# Nanobody variants against a PemK/MazF family toxin

The target is a PemK/MazF family toxin from a type II toxin-antitoxin system of Actinomycetes. Its site consists mainly of strands, with hydrophobic side chains flanked by polar and charged residues. The binder is a 122-residue nanobody. All structures and binding outcomes described here come from computation, and none from experiment.

Target sequence: MTASEAAPAPWEIWHARFNFDDRGYKFRPVLVLACSQDGLLAAMITSASNKLSLPLDTPLEDWRAAGLTKASLVRVGRIALLPPTYLDTAGRIGRLSPHDAHRVSQTLAALPR

Starting nanobody: QVQLVETGGGLVQPGGSLRLSCTASGFTFSDSWMYWVRQAPGKGLEWLSGISGDGSTTSYARSVKGRFTISRDNAKNTLYLQMNSLQPDDTAVYFCVKASKDYGEIRILNYWGQGTQVTVSS

Modelled complex:
């Protein structure tokens, strides 16, 4: 089965390339919020057991159904703009349930103003 | 604390123009990449344009290139979006957005204004 040519869609979870310091890069899970040829808006996903808690962290209730392997949260306070080529073309993990997509949408409406 | 306040939205006829403003406070404005992002009714977010802290670098989504111009006035801590040749598809809430950290080609968009409504209709 080939998954390499599917365009990312809102609410999908993909691995995306992040460049950090002198370590080169790593692929990390992100939630796609918007994707076009001009850029990808994505929110970072991390473990729900992460000791660092940030405002607007939204724990996922249906993380297993979304394709994640551990309890996870979306860091709505860490939305990134990145090139669409930074998505790992073989790296679609899954998609948020409608329930979790709604919860993330509510958190997006609460972005700092 | 960071505050971003958009103004300048409104109702305009197709083909018309509007200039959006975003007044910034709570950070060193001239050090930050700033962005415009919009959300049309029933649609997802769409990145539109970005500008570097000193204004020397700008970028645009293809959907708005040639029609929209991003600019900034660092003495007034104000970001602008000049929108020309507006069409019904440009109807949306427009958000001013501050990047707080840059990871090479990745921009972290941590702070968003409340948004200003632009409606393009006859």
């Amino acid at each position: 089965m080939t998954a390499s040519e599917a365009a990312p869609a809102p609410w999908e979870i993909w691995h995306a390339r992040f460049n950090f310091d002198d370590r080169g890069y790593k692929f990390r899970p992100v939630l796609v919020l918007a994707c076009s040829q001009d850029g990808l808006l994505a929110a970072m996903i991390t473990s729900a057991s992460n000791k660092l808690s940030l405002p607007l962290d939204t724990p996922l209730e249906d993380w297993r159904a979304a394709g994640l392997t551990k309890a996870s949260l979306v860091r709505v306070g860490r939305i990134a703009l990145l090139p669409p080529t930074y998505l790992d073309t073989a790296g679609r993990i899954g998609r948020l349930s409608p329930h979790d997509a709604h919860r993330v949408s509510q958190t997006l409406a609460a972005l700092p103003r | 604390q960071v505050q971003l306040v958009e103004t300048g939205g409104g109702l305009v006829q197709p083909g018309g123009s509007l200039r959006l403003s975003c007044t910034a406070s709570g950070f060193t404005f001239s050090d930050s990449w700033m962005y415009w992002v919009r959300q049309a009714p029933g649609k997802g977010l769409e990145w539109l344009s970005g500008i570097s802290g000193d204004g020397s670098t700008t970028s645009y989504a293809r959907s708005v290139k040639g029609r929209f111009t991003i600019s900034r006035d660092n003495a007034k801590n104000t970001l602008y979006l000049q929108m020309n040749s507006l069409q019904p598809d440009d109807t949306a809430v427009y958000f001013c957005v501050k990047a707080s950290k840059d990871y090479g080609e990745i921009r972290i968009l941590n702070y968003w204004g409340q948004g200003t409504q632009v409606t393009v209709s006859s």

Numbering runs sequentially along each chain and follows no antibody scheme. Initially, CDR3 residues R107 and L109 form backbone hydrogen bonds with target L81 and I79, respectively, while CDR1 and framework side chains rest on the surrounding surface. Each round mutates the parent, meaning the best design so far.

Round 1. With L109W+N110M, predicted binding deteriorates sharply relative to the parent. Binder L109 lies against target I79 and bonds to its backbone, whereas binder N110 only grazes target G77 and R78. The variant cannot be placed reliably on the target, so its contacts are unknown. Tryptophan may be too bulky to sit where the backbones pair.

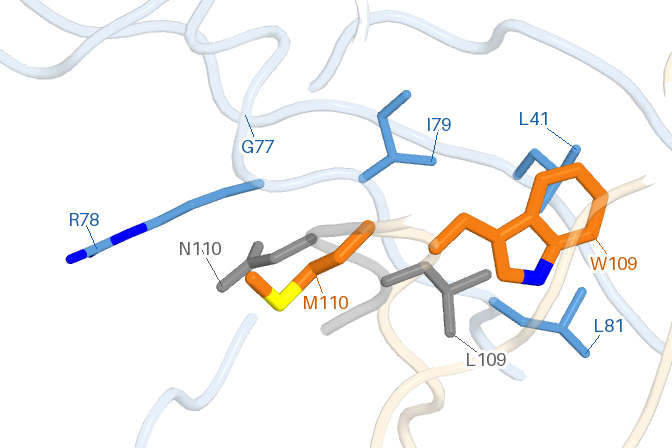
L109W+N110M near target L41, G77, R78, I79 and L81, with old side chains in gray, new ones in orange and target residues in blue. In every panel, a dashed line is a polar contact in that particular model; the description keeps to bonds found in a majority of the models.

Round 2. In the presence of Y111W, modelled binding appears unaffected. Binder Y111 has no lasting contact with the target. The larger tryptophan reaches target P112, and binder Q114 meets target R113, but these peripheral contacts seem to add little. The parent is retained.

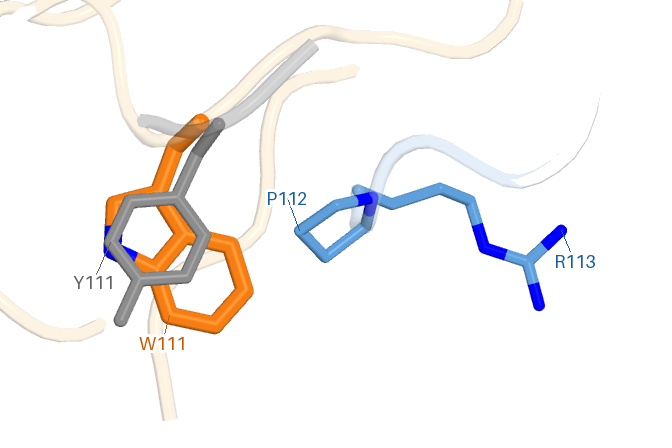
Y111W beside target P112 and R113.

Round 3. Consider N110M alone: predicted affinity is neither raised nor lowered. Methionine, like asparagine, only brushes target G77 and R78, and it is not kept. Its neutrality points to L109W as the likely cause of the loss in round 1.

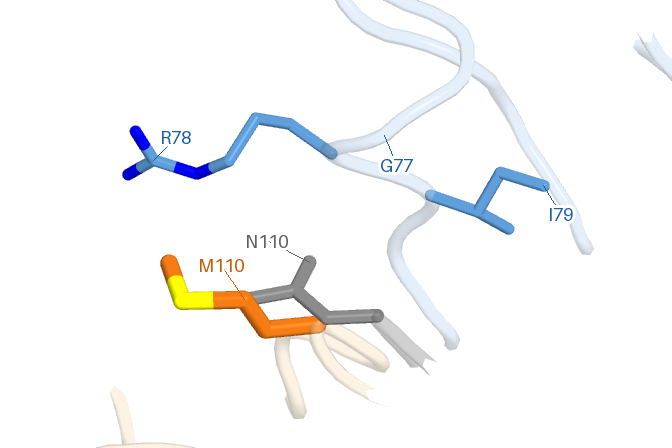
N110M with target G77, R78 and I79.

Round 4. The binder carrying I106L+I108D is predicted to underperform the parent. In the parent, I106 nestles among target F18, L82 and Y86, and binder I108 covers target A80. The variant has no dependable placement. Putting a carboxylate against a nonpolar surface is a plausible cost, although the changed branching at position 106 could also matter.

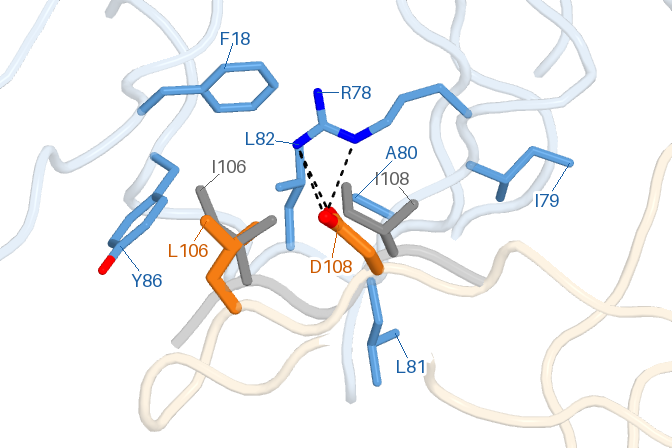
I106L+I108D among target residues including F18, A80, L82 and Y86.

Round 5. With R107Y+L109F, computed binding deteriorates. Both original residues pair with the backbone of the target strand carrying I79 and L81. With aromatic rings in their place, the model settles on no clear arrangement. Crowding at position 109 would agree with round 1, but neither mutation is tested alone.

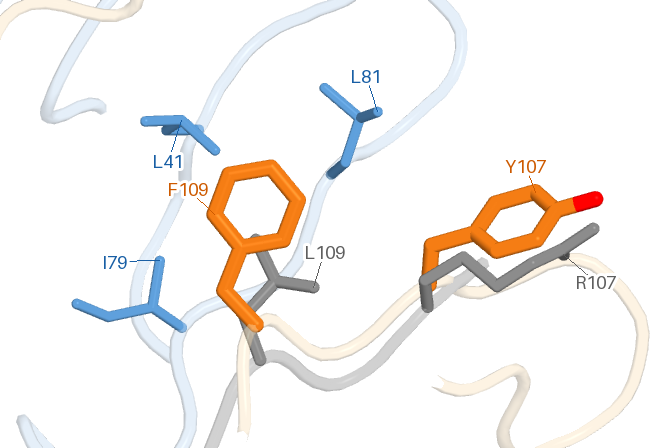
R107Y+L109F near target L41, I79 and L81.

Round 6. In the presence of I106T+N110E, predicted binding appears enhanced. Binder T106 gives up target Y86 but keeps F18 and L82, and adds hydrogen bonds to target N19, including its backbone. Binder E110 makes no persistent contact, while binder Y103 and Q114 gain contact with target N19 and R113, respectively. Threonine, with both a methyl and a hydroxyl, may suit this border between hydrophobic and polar surfaces, though its contribution is not isolated. Both mutations are carried forward.

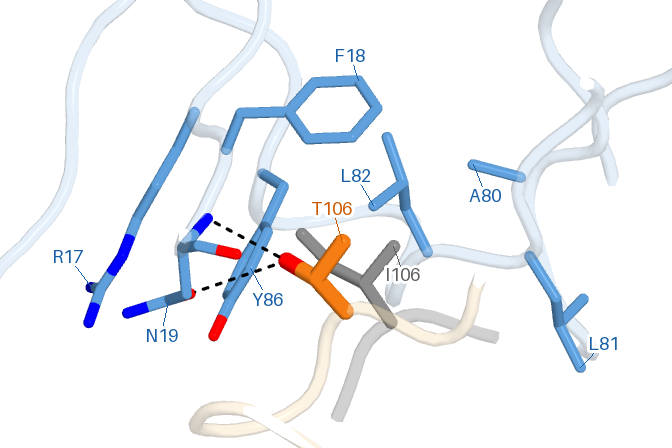
I106T among target residues including F18, N19, L82 and Y86.

Round 7. For T106Y+R107V, the expected affinity is lower than the parent's. Binder Y106 touches target F18, L82 and Y86 but lacks the hydrogen bonds to N19. Binder V107 preserves the backbone bond to target L81. Binder Y103 also loses target N19 and F20, suggesting that the pair disturbs the neighbouring part of the loop.

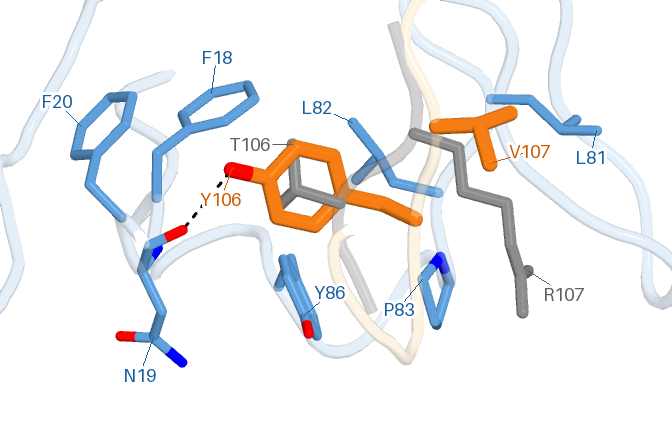
T106Y+R107V with target residues including F18, N19, L81, L82 and Y86.

Round 8. The binder carrying E105D outperforms the parent in modelled binding. Glutamate here contacts target P83, whereas aspartate lies against both P83 and Y86. The backbone of binder Y103 gains a hydrogen bond to target N19, and binder L45 and R107 settle against target L41 and L81, respectively. Since the charge is unchanged, the shorter side chain probably lets the loop fit more closely. E105D joins the parent.

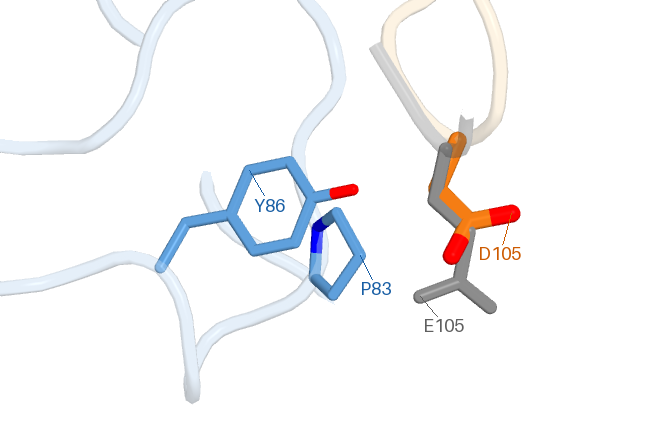
E105D beside target P83 and Y86.

Round 9. With D105G+R107K, predicted binding weakens. Glycine leaves only glancing contact with target P83 and Y86, and binder K107 keeps the backbone bond to target L81 without arginine's packing. Binder A61 and R62 also lose target D38. New contacts, including a backbone hydrogen bond from binder G104 to target Y86, apparently do not compensate.

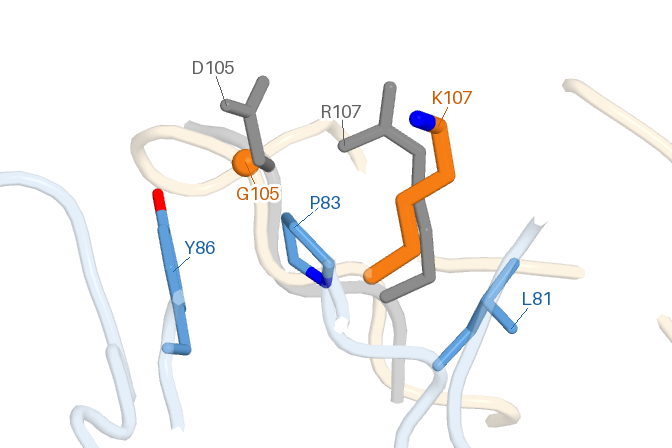
D105G+R107K near target L81, P83 and Y86.

Round 10. In the presence of Y103R+D105L, computed binding appears diminished. Binder Y103 lies along target N19, F20 and D21; arginine keeps D21, leaves the others and forms a salt bridge with target D22. Binder L105 retains target P83 but loses Y86. The new charge pair may be a poor exchange for aromatic packing, although either mutation could be responsible.

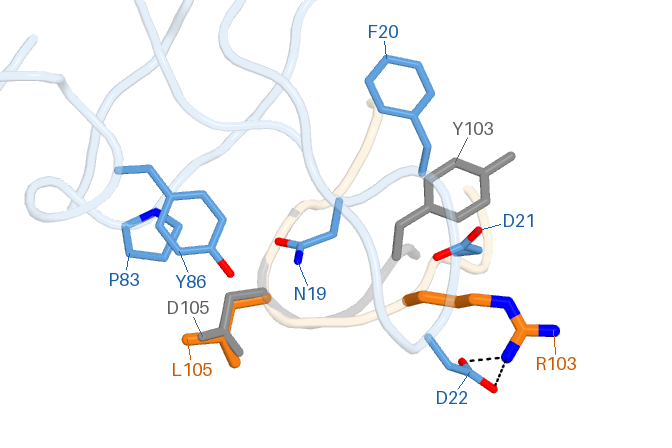
Y103R+D105L with target N19, F20, D21, D22, P83 and Y86.

Round 11. Consider D102I, which leaves predicted affinity about level. Binder D102 has no stable target partner in this parent, and isoleucine scarcely reaches target D22. The backbone bond from binder Y103 to target N19 disappears without evident cost. Aspartate stays.

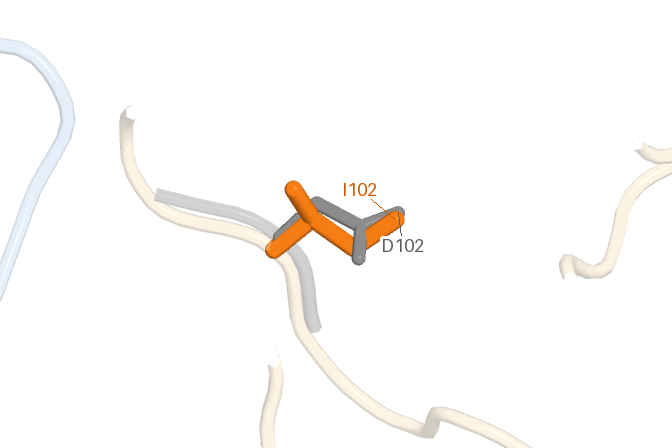
D102I, with no target residue close enough to be drawn.

Round 12. The binder carrying R107P+E110R is predicted to bind better than the parent. Binder P107 loses arginine's packing against target L81 but keeps the backbone bond, which proline can accept through its carbonyl. Its ring may hold the loop in a suitable shape. Where binder E110 skimmed target G77 and P112, R110 rests against target R78 despite their like charges. Binder D102 now forms a salt bridge with that arginine, perhaps offsetting the repulsion, and binder Y103 trades target N19 for F18 and R28. Both mutations are carried forward.

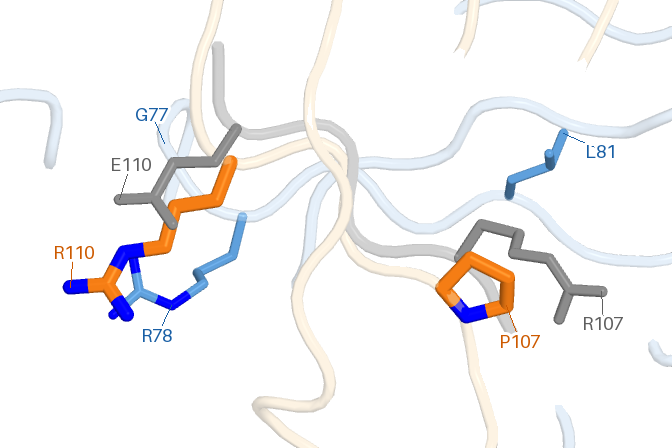
R107P+E110R near target G77, R78 and L81.

Round 13. With D105E, modelled binding is essentially unchanged. In this parent, D105 has moved against target N19, F20 and the like-charged D21, and bonds backbone to backbone with N19. Glutamate keeps that bond and the F20 contact. Side-chain length seems to matter less in this setting than in round 8, and aspartate is retained.

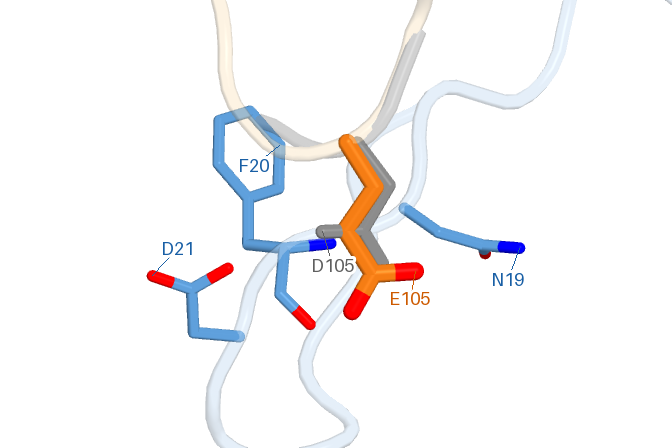
D105E beside target N19, F20 and D21.

Round 14. In the presence of Y103G, predicted binding appears greatly diminished. The tyrosine sits among target F18, F20, R28 and M44, whereas glycine only brushes target N19. Binder T106 and R110 also lose target A80 and R78, respectively. The ring probably anchors the loop in this largely hydrophobic patch, and glycine's flexibility may compound its loss.

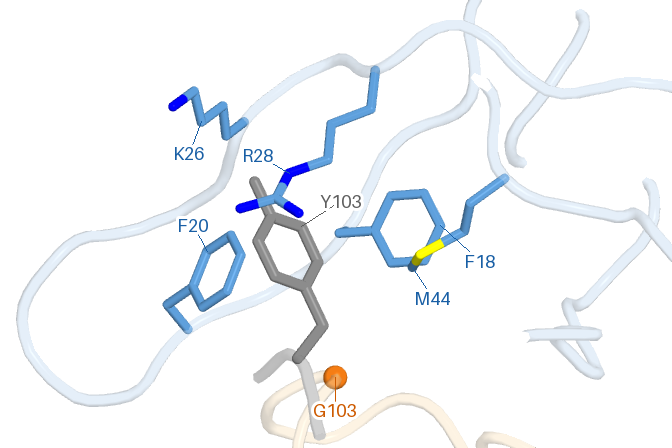
Y103G with target F18, F20, K26, R28 and M44.

Round 15. For G104S+R110N, computed affinity is lowered. Binder S104, like glycine, makes only faint contact with target N19 and F20. Binder N110 no longer rests on target R78, and binder Y103 loses target R28. The missing arginine packing is a reasonable explanation, but an effect of serine on loop shape cannot be excluded.

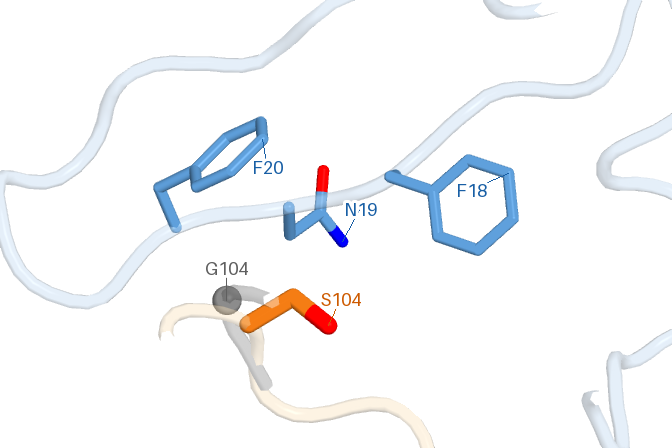
G104S near target F18, N19 and F20.

Round 16. The binder carrying G104V+T106S matches the parent in predicted binding. Unlike glycine, binder V104 lies against target N19, F20 and D21 and bonds to the N19 backbone. Binder S106, lacking threonine's methyl, keeps target F18 but loses A80 and L82. Binder D105 gains a hydrogen bond to target Y86, while the salt bridge from binder D102 to target R78 breaks. Gains and losses may cancel, and neither mutation is kept.

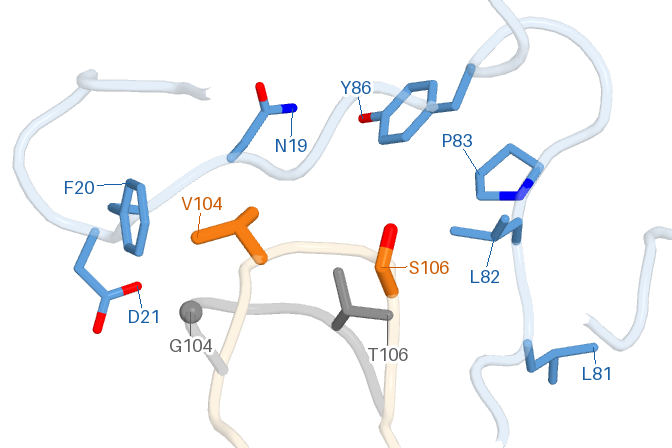
G104V+T106S among target residues including N19, F20, D21 and L82.

Round 17. With P107F+I108V, expected binding deteriorates. Binder F107 maintains the backbone bond to target L81. Binder I108 spans target R78 and A80, but the shorter valine reaches only R78, and binder R110 loses its packing on that arginine. Reduced hydrophobic contact and the loss of proline's constraint may both contribute.

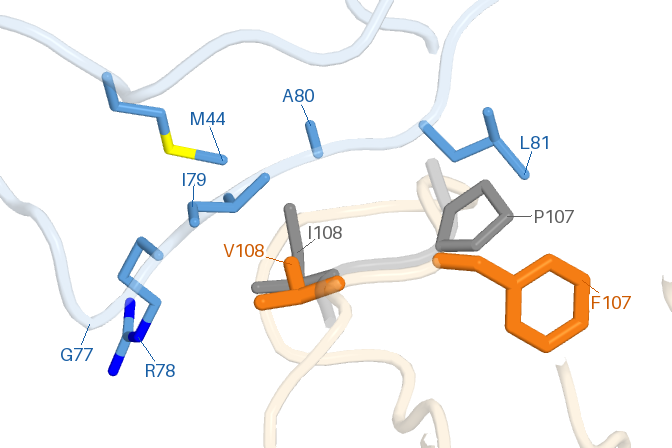
P107F+I108V with target M44, G77, R78, I79, A80 and L81.

Round 18. In the presence of L109T, modelled binding appears much weaker. Threonine keeps leucine's backbone bond to target I79, adds a hydrogen bond to the same backbone and touches target L81, so the local contacts do not explain the drop. Elsewhere, binder A61, Y103 and T106 lose target D38, F20 and A80, respectively. Leucine may therefore help seat the wider interface.

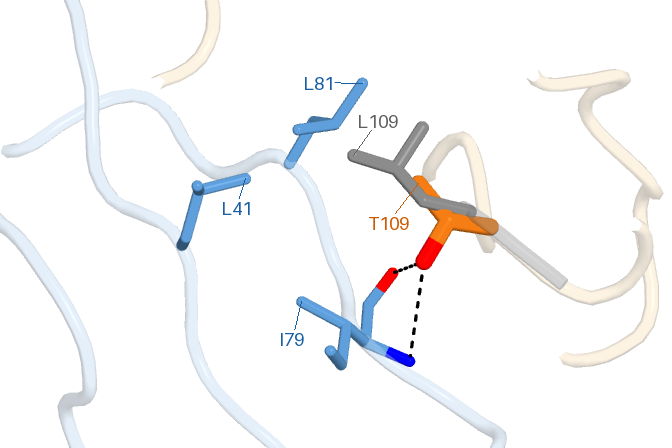
L109T near target L41, I79 and L81.

Round 19. Consider P107R: predicted affinity falls relative to the parent. The backbone bond to target L81 survives and binder I108 gains target I79, but binder Y103 and T106 lose target F20 and A80, respectively. This reversal isolates a benefit of proline in this parent, most likely through its effect on loop shape.

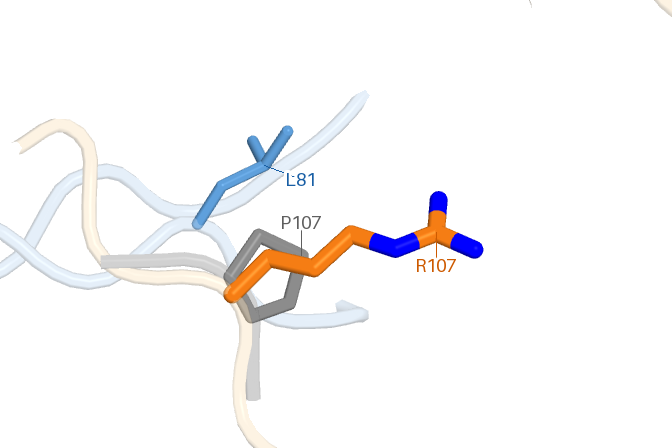
P107R beside target L81.

The best design overall is that of round 12, which differs from the start by E105D+I106T+R107P+N110R. It is predicted to bind far better than the starting nanobody, and its interface is modelled with confidence.

Final nanobody: QVQLVETGGGLVQPGGSLRLSCTASGFTFSDSWMYWVRQAPGKGLEWLSGISGDGSTTSYARSVKGRFTISRDNAKNTLYLQMNSLQPDDTAVYFCVKASKDYGDTPILRYWGQGTQVTVSS

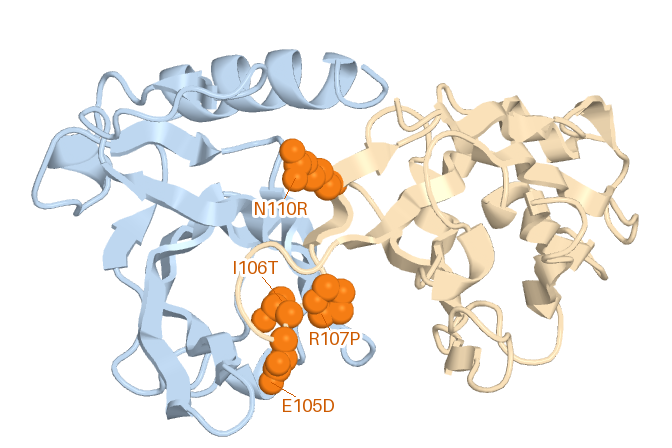
The final complex, with the target in pale blue, the binder in pale orange and the side chains that differ from the start as orange spheres.

For this target, the predictions favor a CDR3 that pairs with the backbone of target I79 and L81 while covering the patch around target F18 and F20. The clearest preferences, each supported by a single mutation, are binder Y103 for aromatic packing, P107 for a constrained backbone and L109 as a medium-sized aliphatic residue at the paired strand. Paired mutations more tentatively favor a small hydroxyl-bearing residue at binder position 106, isoleucine at 108 and arginine at 110. Either acidic residue serves at position 105 in the final loop. Outside CDR3, binder Y35 and W47 cover target L81, binder R62 forms a salt bridge with target D38, and binder W112 meets target L111, although none of these positions is varied.

The predictions most strongly disfavor removing the ring at binder position 103 or putting threonine at 109. Variants with an aromatic residue at 107 or 109, tyrosine at 106 or aspartate at 108 also fare worse, always alongside a second mutation. Hydrophobic replacements at the margins, as in D102I, N110M and Y111W, bring no predicted gain in binding.